Engineer: The target is a bacterial pyridoxamine 5'-phosphate oxidase N-terminal domain-containing protein: MTAKLKKEIFAYFKQTQPVYLATNDGNEPRVRPVTLIWFEEKFWIATGSSDAKVKQLFSNDNIEFCLPIKDDKNMGYIRGAGIAEIMEDLVTRTKIADNIEFIKHFWQDPSDPDFVLLHIDLQEIEYLPIGQMLATRMKI

The starting design is an 88-residue minibinder: MSREEKEEKLKRIFKIFQAILNGELFPNFDVDPDDEESSDAASAAVRRLERLLEEFKELIEEVGSISEEDRRVIERMSSMLRRSSSKR

Computed backbone of the complex, before any changes:
């Protein structure tokens, strides 16, 4: 992936934004919207420990997210595939909770056992630029 | 807490509610209907949002009525949370 293309793709990621996250439930695909966090050049997701996606990730940590992108007339997307890692260390959990506003309103203490922080180890991107018909796939 | 600090906190909470109402934040939990722990976690999440809404209302009262936008946000969040709580 060229530096130009990477810069173009990564310009679409905001600190927080909705994406559709796919997980595995045995042989069944599951998908739901989540808030994707882009912070310190890494992707994170904050979720509750009893959420179905957490149990699914224990069994199979492979994920893919889809970020639809658009302008007034046309659409495209960015699909990110990789591994979801549960972050247990308090230093990382505290740093993310302190810098991502919505987290502290949902979990007041970064050591709350209901607070699950996922790091997304992104391994592959598929990019369909707005208004185009052919996507490019690249490994990271 | 000073008036200025209360107004700043109101702005932050307002942004959170607007993001939820606009579909930019998803506070909804991935509920498994066959898993009682999952349902309990979703109920806990609703209660957290209810507490945040009460804090927002309290701050508005302490500062005084601020805007029509605040009123609309309260109405929409209250309606959403009421529908979620009535399932119990």
């Amino acid at each position: 992936m060229t530096a130009k293309l990477k810069k173009e793709i990564f310009a679409y990621f905001k600190q927080t934004q909705p994406v559709y996250l796919a997980t595995n439930d045995g042989n069944e695909p599951r998908v739901r919207p989540v808030t994707l966090i882009w912070f310190e050049e890494k992707f994170w997701i904050a979720t509750g420990s009893s959420d179905a996606k957490v149990k699914q990730l224990f069994s199979n940590d492979n994920i893919e997210f889809c970020l639809p992108i658009k302008d007034d007339k046309n659409m495209g997307y960015i699909r990110g595939a990789g591994i979801a890692e549960i972050m247990e260390d308090l230093v990382t959990r505290t740093k993310i909770a302190d810098n991502i506003e919505f987290i502290k309103h949902f979990w007041q203490d970064p050591s709350d056992p209901d607070f699950v922080l996922l790091h997304i180890d992104l391994q592959e991107i598929e990019y369909l630029p707005i208004g185009q018909m052919l996507a490019t796939r690249m490994k990271i | 807490m000073s008036r200025e600090e209360k107004e700043e906190k109101l702005k932050r909470i307002f942004k959170i509610f607007q993001a939820i109402l606009n579909g930019e934040l998803f506070p909804n939990f991935d509920v498994d209907p066959d898993d009682e722990e999952s349902s309990d976690a979703a109920s806990a999440a609703v209660r957290r949002l209810e507490r945040l809404l009460e804090e927002f209302k309290e701050l508005i009262e302490e500062v005084g009525s601020i805007s029509e936008e605040d009123r609309r946000v309260i109405e929409r969040m209250s309606s959403m949370l009421r529908r979620s709580s009535s399932k119990r």

Where do they meet?

Analyst: Binder helices 1 and 2 lie against the target's helical patch of E101, F102, H105 and F106. The loop between them runs past the target's P18, P33 and T35 and on toward its basic R32, K53 and K55. Structures and outcomes here are all computed, and no affinity is measured. Each trial edits the binder and is compared with the parent, the best design so far.

Engineer: I only have budget for edits that improve binding. Does D30Q qualify?

Analyst: It doesn't; predicted binding goes down. In the binder's loop, D30 forms a salt bridge with target R32 and hydrogen bonds to the backbone at A52 and K53. Glutamine is longer and uncharged, which probably suits this basic spot less well, though the variant's placement is too uncertain to show what breaks.

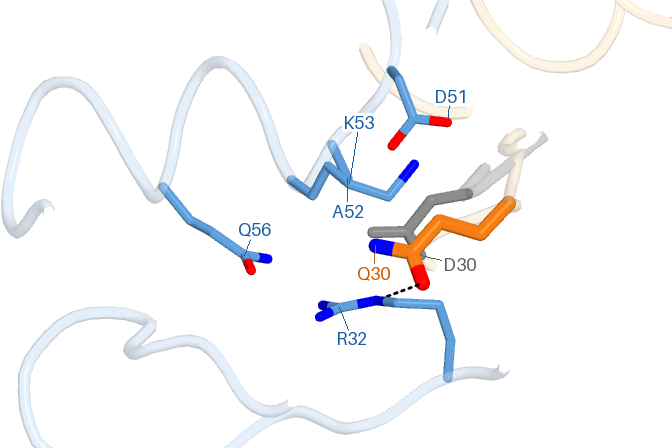
Binder edit D30Q near target R32, A52 and K53, with the old side chain gray, the new one orange and target residues blue. Each close-up shows one of several predicted models, with close polar atoms joined by dashes; the text counts only contacts that most of the models share.

Engineer: My colleague thinks D32F binds more poorly than the parent. Is that true?

Analyst: Yes, it is predicted to. Binder D32, in the same loop, only grazes target A52, and the variant has no reliable docked position. A bulky, oily ring may sit badly in these polar surroundings, but that faint contact explains little.

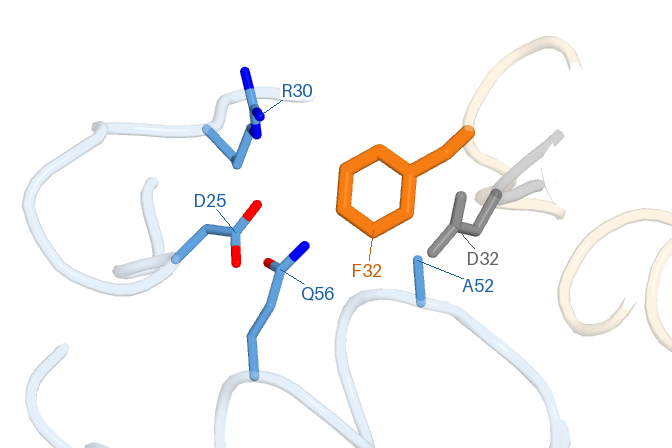
Binder edit D32F with target D25, R30, A52 and Q56.

Engineer: Is I20V+I60L a stronger binder than the parent, or a weaker one?

Analyst: Neither; predicted binding is about equal. I20 in binder helix 1 brushes target F106, while I60 in helix 2 makes no lasting contact. Both edits are conservative, but the variant's placement is uncertain, so read the tie cautiously. The starting design remains the parent.

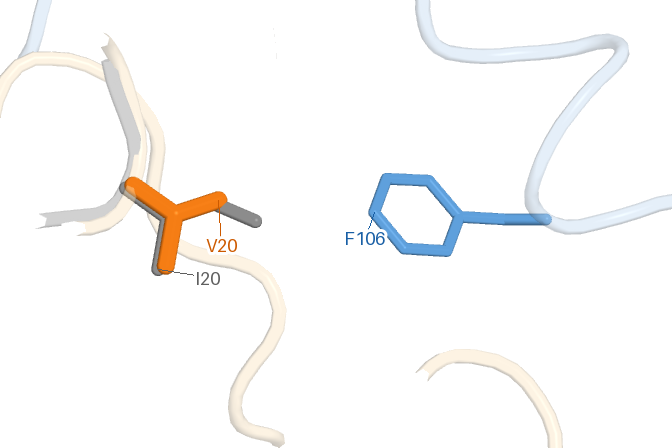
Binder edit I20V beside target F106.

Engineer: Does F29P show enhanced affinity over the parent?

Analyst: Yes, predicted affinity is enhanced, and this becomes the parent. Either residue at this loop position only skims target D51. The gain appears next door, where binder D30 now rests against D51 and adds a salt bridge to target K53. Proline restricts the backbone, so it may hold the aspartate in a useful position.

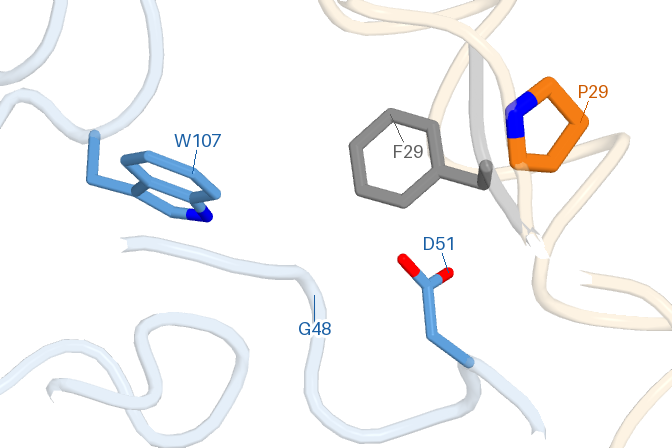
Binder edit F29P with target G48, D51 and W107.

Engineer: What does R12K do to the strength of the complex?

Analyst: It strengthens the modelled complex and is carried forward. R12 in binder helix 1 lies against target E101 and forms a salt bridge with it. Lysine keeps the positive charge and the packing but loses the bridge, so the contacts don't account for the gain.

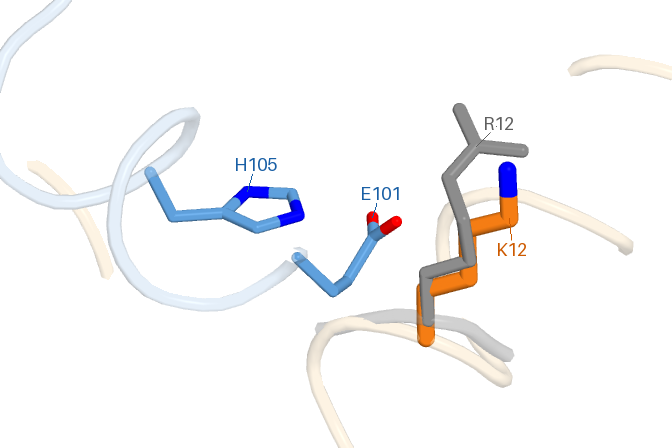
Binder edit R12K near target E101 and H105.

Engineer: Does L25I+E37D+D40K+K87L earn a place in the budget?

Analyst: It does; predicted binding rises, and all four edits enter the parent. In the binder's loop, I25 keeps leucine's contact with target F102 but leaves T35, while F26 gains target V34. In helix 2, D37 preserves the salt bridge to target K55, position 40 still grazes S50, and A41 loses a contact with D51. Position 87 in helix 3 stays clear of the target. No single edit can take the credit.

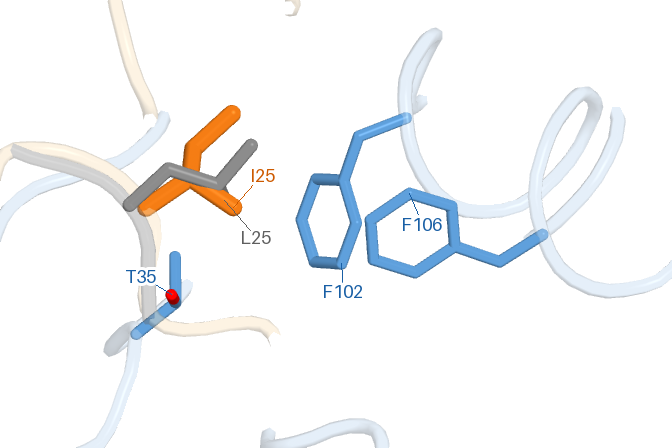
Binder edit L25I with target T35, F102 and F106.

Engineer: Is my colleague right that E24S+D37G+R48A binds more poorly than the parent?

Analyst: Yes, far more poorly by prediction, with no dependable placement. Binder E24, in the loop, only brushes target Q17, P18 and T35, but D37 pairs with target K55. R48 in helix 2 lies against target F106 and W107 and pairs with D114. Removing those charged side chains is a plausible cause, and glycine may also loosen the helix, but the effects can't be separated.

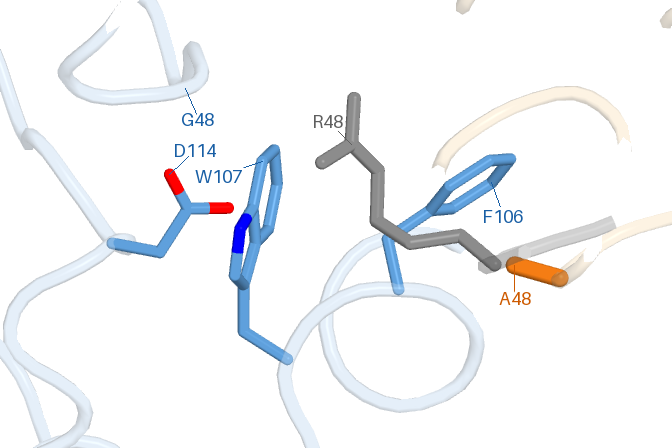
Binder edit R48A with target G48, F106, W107 and D114.

Engineer: Which better describes F26N, stronger than the parent or weaker?

Analyst: Weaker, in the prediction. The binder's loop residue F26 covers target P18, P33 and V34 and makes a backbone hydrogen bond to T35. Asparagine gives up P18, keeps the rest and adds a hydrogen bond to the P33 backbone. Target F106 also trades binder P27 for I25. In this parent, the new bond apparently doesn't repay the lost packing.

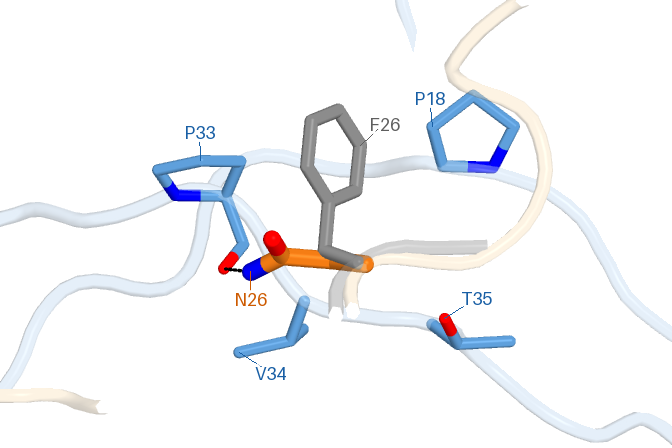
Binder edit F26N with target P18, P33, V34 and T35.

Engineer: Does D30Y+K40L enhance affinity?

Analyst: No, predicted affinity is greatly diminished, and the variant can't be placed reliably. Binder K40 barely reaches target S50, whereas D30 pairs with both R32 and K53 and bonds to the target's backbone. Tyrosine brings bulk and no charge. Given the D30Q result, I suspect position 30, though K40L may contribute.

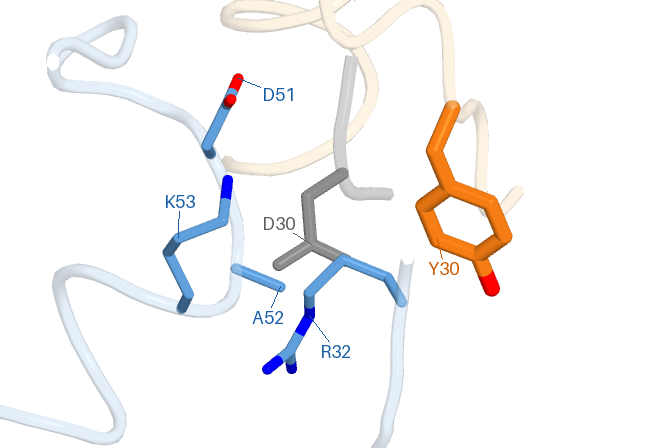
Binder edit D30Y, laid onto the earlier design's pose, with target R32, D51, A52 and K53.

Engineer: How does E24K affect the strength of the complex?

Analyst: Nothing notable changes in the prediction, so the parent stays. Glutamate and lysine at this binder loop position both skim target Q17, P18 and T35. None of those is charged, which may be why reversing the charge matters so little.

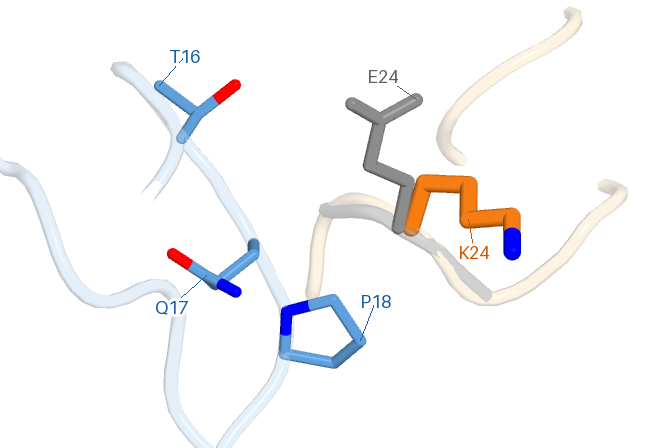
Binder edit E24K near target T16, Q17 and P18.

Engineer: Would I25A qualify for my budget?

Analyst: It wouldn't; predicted binding falls sharply. Binder I25 sits against the ring of target F102, as leucine does in the starting design. Alanine is probably too short to fill that hydrophobic space, although the variant gives no trustworthy structure to confirm it.

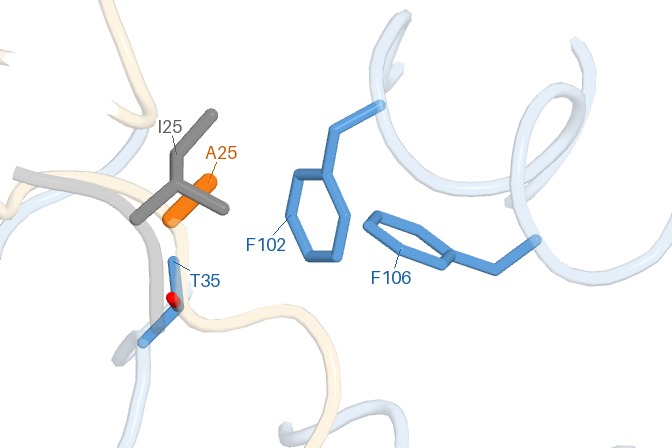
Binder edit I25A with target T35, F102 and F106.

Engineer: My colleague expects N28Q+D37N to bind more poorly than the parent. Does it?

Analyst: No, it is predicted to bind more strongly and becomes the parent. Binder loop position 28 loses its faint touch on target D51, and N37 gives up the K55 salt bridge, merely grazing S50. Elsewhere, binder I25 gains target F106, while binder D32 meets target R30 and hydrogen bonds to Q56. The loop may be settling into a better fit, through either edit or both.

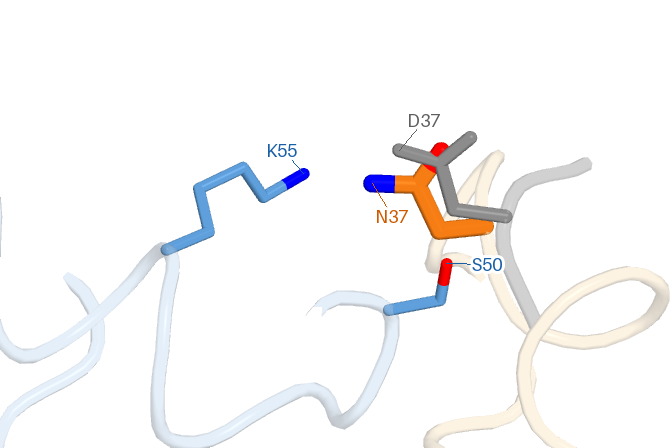
Binder edit D37N with target S50 and K55.

Engineer: Is I16V+F26N+D70Q stronger or weaker than the parent?

Analyst: Stronger, as modelled, and all three edits are kept. In binder helix 1, the smaller V16 retains target F102 but lets go of E101 and H105. N26 again loses target P18 and keeps P33 and V34, but its added hydrogen bond now goes to the T35 backbone. Position 70 in helix 3 makes no lasting contact either way. Since F26N alone lowers predicted binding in an earlier parent, it either depends on its surroundings or is outweighed by the other edits.

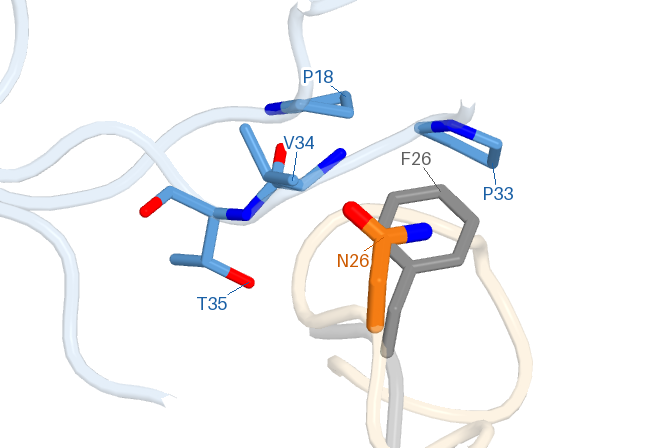
Binder edit F26N with target P18, P33, V34 and T35.

Engineer: Does A44G give enhanced affinity over the parent?

Analyst: No, predicted affinity is much diminished. A44 in binder helix 2 just reaches target D114. Glycine loses that touch, and binder D35 loses its salt bridge to target K55. Glycine favors helices far less than alanine does, so the cost may lie in the support for the interface.

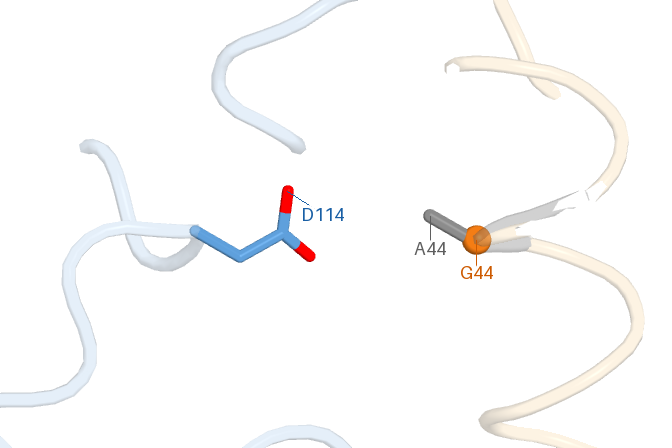
Binder edit A44G beside target D114.

Engineer: What does I13V do to the complex?

Analyst: It weakens predicted binding. Both side chains at this helix 1 position only brush target H105. Binder R51 gains a hydrogen bond to the target's F106 backbone, while binder D30 loses a backbone hydrogen bond to target D51. Trimming a methyl group may shift the binder's packing, but the local contact doesn't explain the drop.

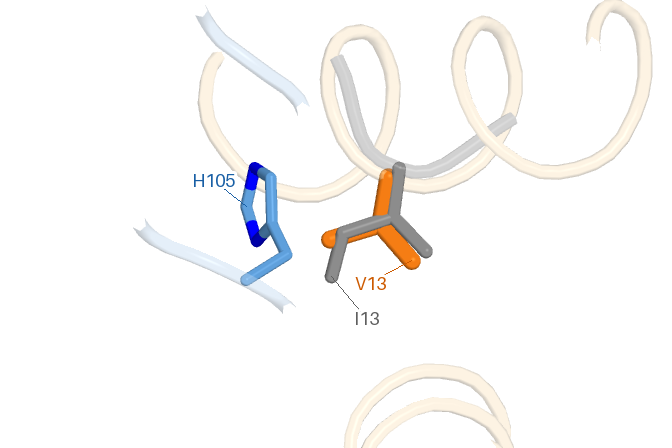
Binder edit I13V beside target H105.

Engineer: Does K12L+R48N make the budget?

Analyst: It doesn't; predicted binding drops steeply, and the placement becomes uncertain. Leucine removes the binder's positive charge beside target E101. Asparagine has neither arginine's charge for target D114 nor its length for lying along F106 and W107. Either loss could matter.

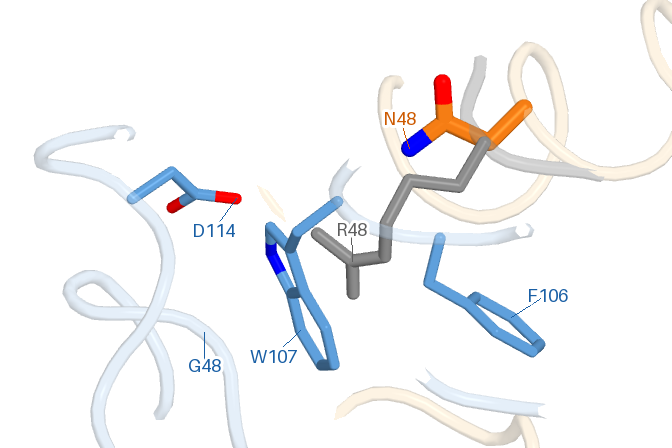
Binder edit R48N with target G48, F106, W107 and D114.

Engineer: Is Q18T a poorer binder than the parent, as my colleague thinks?

Analyst: No, predicted binding is comparable, and the parent is unchanged. This position in binder helix 1 has no persistent target contact with either side chain. Binder K40 slips off target S50, apparently at little cost.

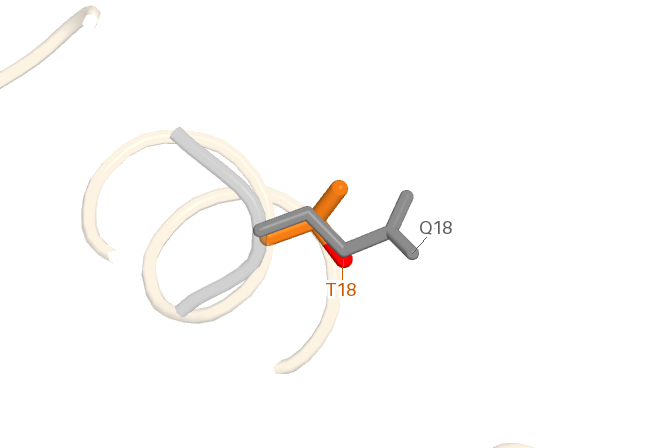
Binder edit Q18T, with no target residue close enough to be drawn.

Engineer: Would you call F17L+V31Y+N37D stronger than the parent, or weaker?

Analyst: Weaker, by prediction. Binder positions 17, in helix 1, and 31, in the loop, stay off the target. D37 restores the salt bridge to target K55. However, binder D30 loses its backbone hydrogen bond to target D51, and binder D32 loses both its salt bridge to target R30 and its contact with A52. The loop's hold may be worth more than the regained bridge, but no one edit can be blamed.

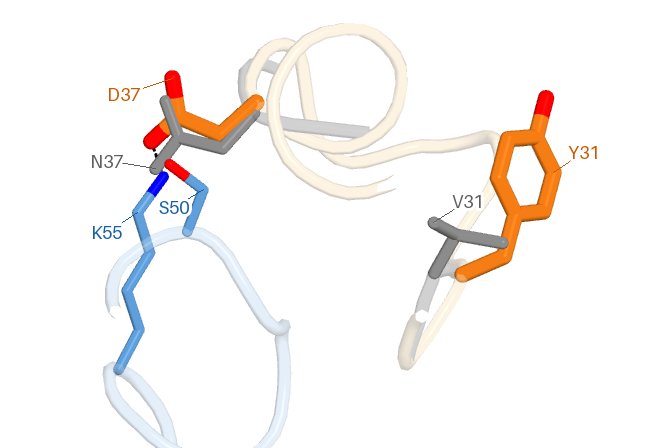
Binder edits N37D+V31Y with target S50 and K55.

Engineer: Does G23R+P29S+R48Y+L49M show enhanced affinity?

Analyst: No, predicted affinity is far lower, with no reliable docked structure. In the binder's loop, G23 skims target P18 and P29 skims D51, and replacing glycine and proline could reshape the backbone. In helix 2, tyrosine can't reproduce R48's salt bridge to target D114, and methionine replaces the L49 that rests on F106 with a more flexible chain. Any of these could contribute.

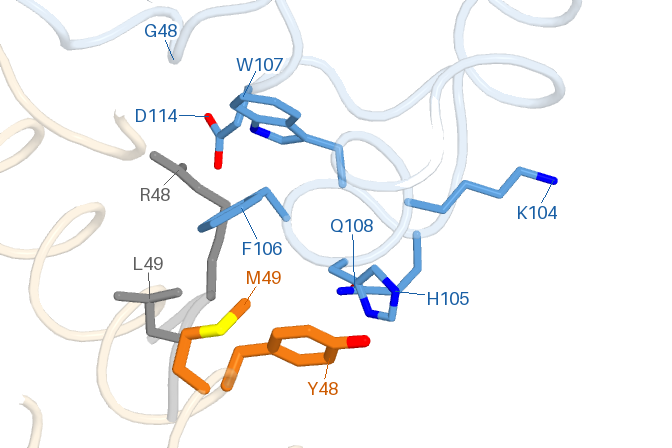
Binder edits R48Y+L49M with target residues including H105, F106, W107 and D114.

Engineer: Which design is best overall?

Analyst: The parent formed by I16V+F26N+D70Q, which is predicted to bind far better than the start and has a confidently modelled interface. Altogether it carries R12K+I16V+L25I+F26N+N28Q+F29P+E37N+D40K+D70Q+K87L.

Its sequence is: MSREEKEEKLKKIFKVFQAILNGEINPQPDVDPDDENSSKAASAAVRRLERLLEEFKELIEEVGSISEEQRRVIERMSSMLRRSSSLR

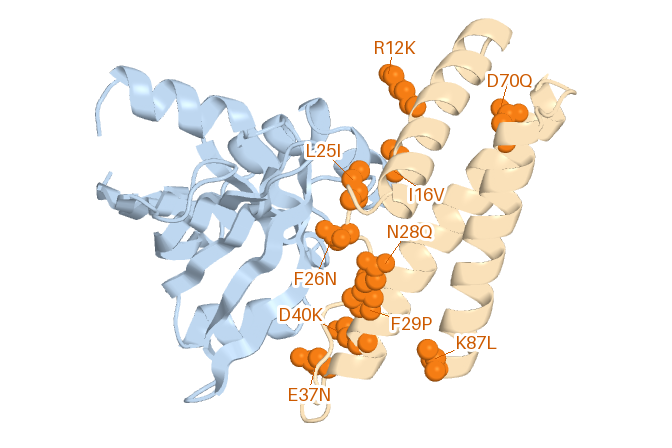
The whole final complex, with the target pale blue, the binder pale orange and side chains that differ from the start as orange spheres.

Engineer: What does this target want from a binder?

Analyst: The predictions favor hydrophobic side chains over its aromatic patch: binder V16 and I25 on F102, I20, P27 and L49 on F106, and L52 on H105. Position 25 appears to need the bulk of leucine or isoleucine. Beside the patch, they favor lysine at 12 against target E101, and arginine at 48 to span F106 and W107 and pair with D114. Every variant without that arginine fares far worse, though each carries other edits too.

In the binder's loop, they favor proline at 29 and aspartate at 30, where a short acidic side chain meets target R32 and K53. Binder D32 pairs with target R30, and D35 with K55. Position 26 bonds to target T35 through the backbone, and asparagine there is favored only alongside other edits. Binder positions 18 and 24 tolerate the changes tried.

The predictions argue against losing the charge at 30, an aromatic ring at 32, alanine at 25, valine at 13 and glycine at 44. They also caution against judging by a single salt bridge, since the best design does without the starting bridges at binder positions 12 and 37.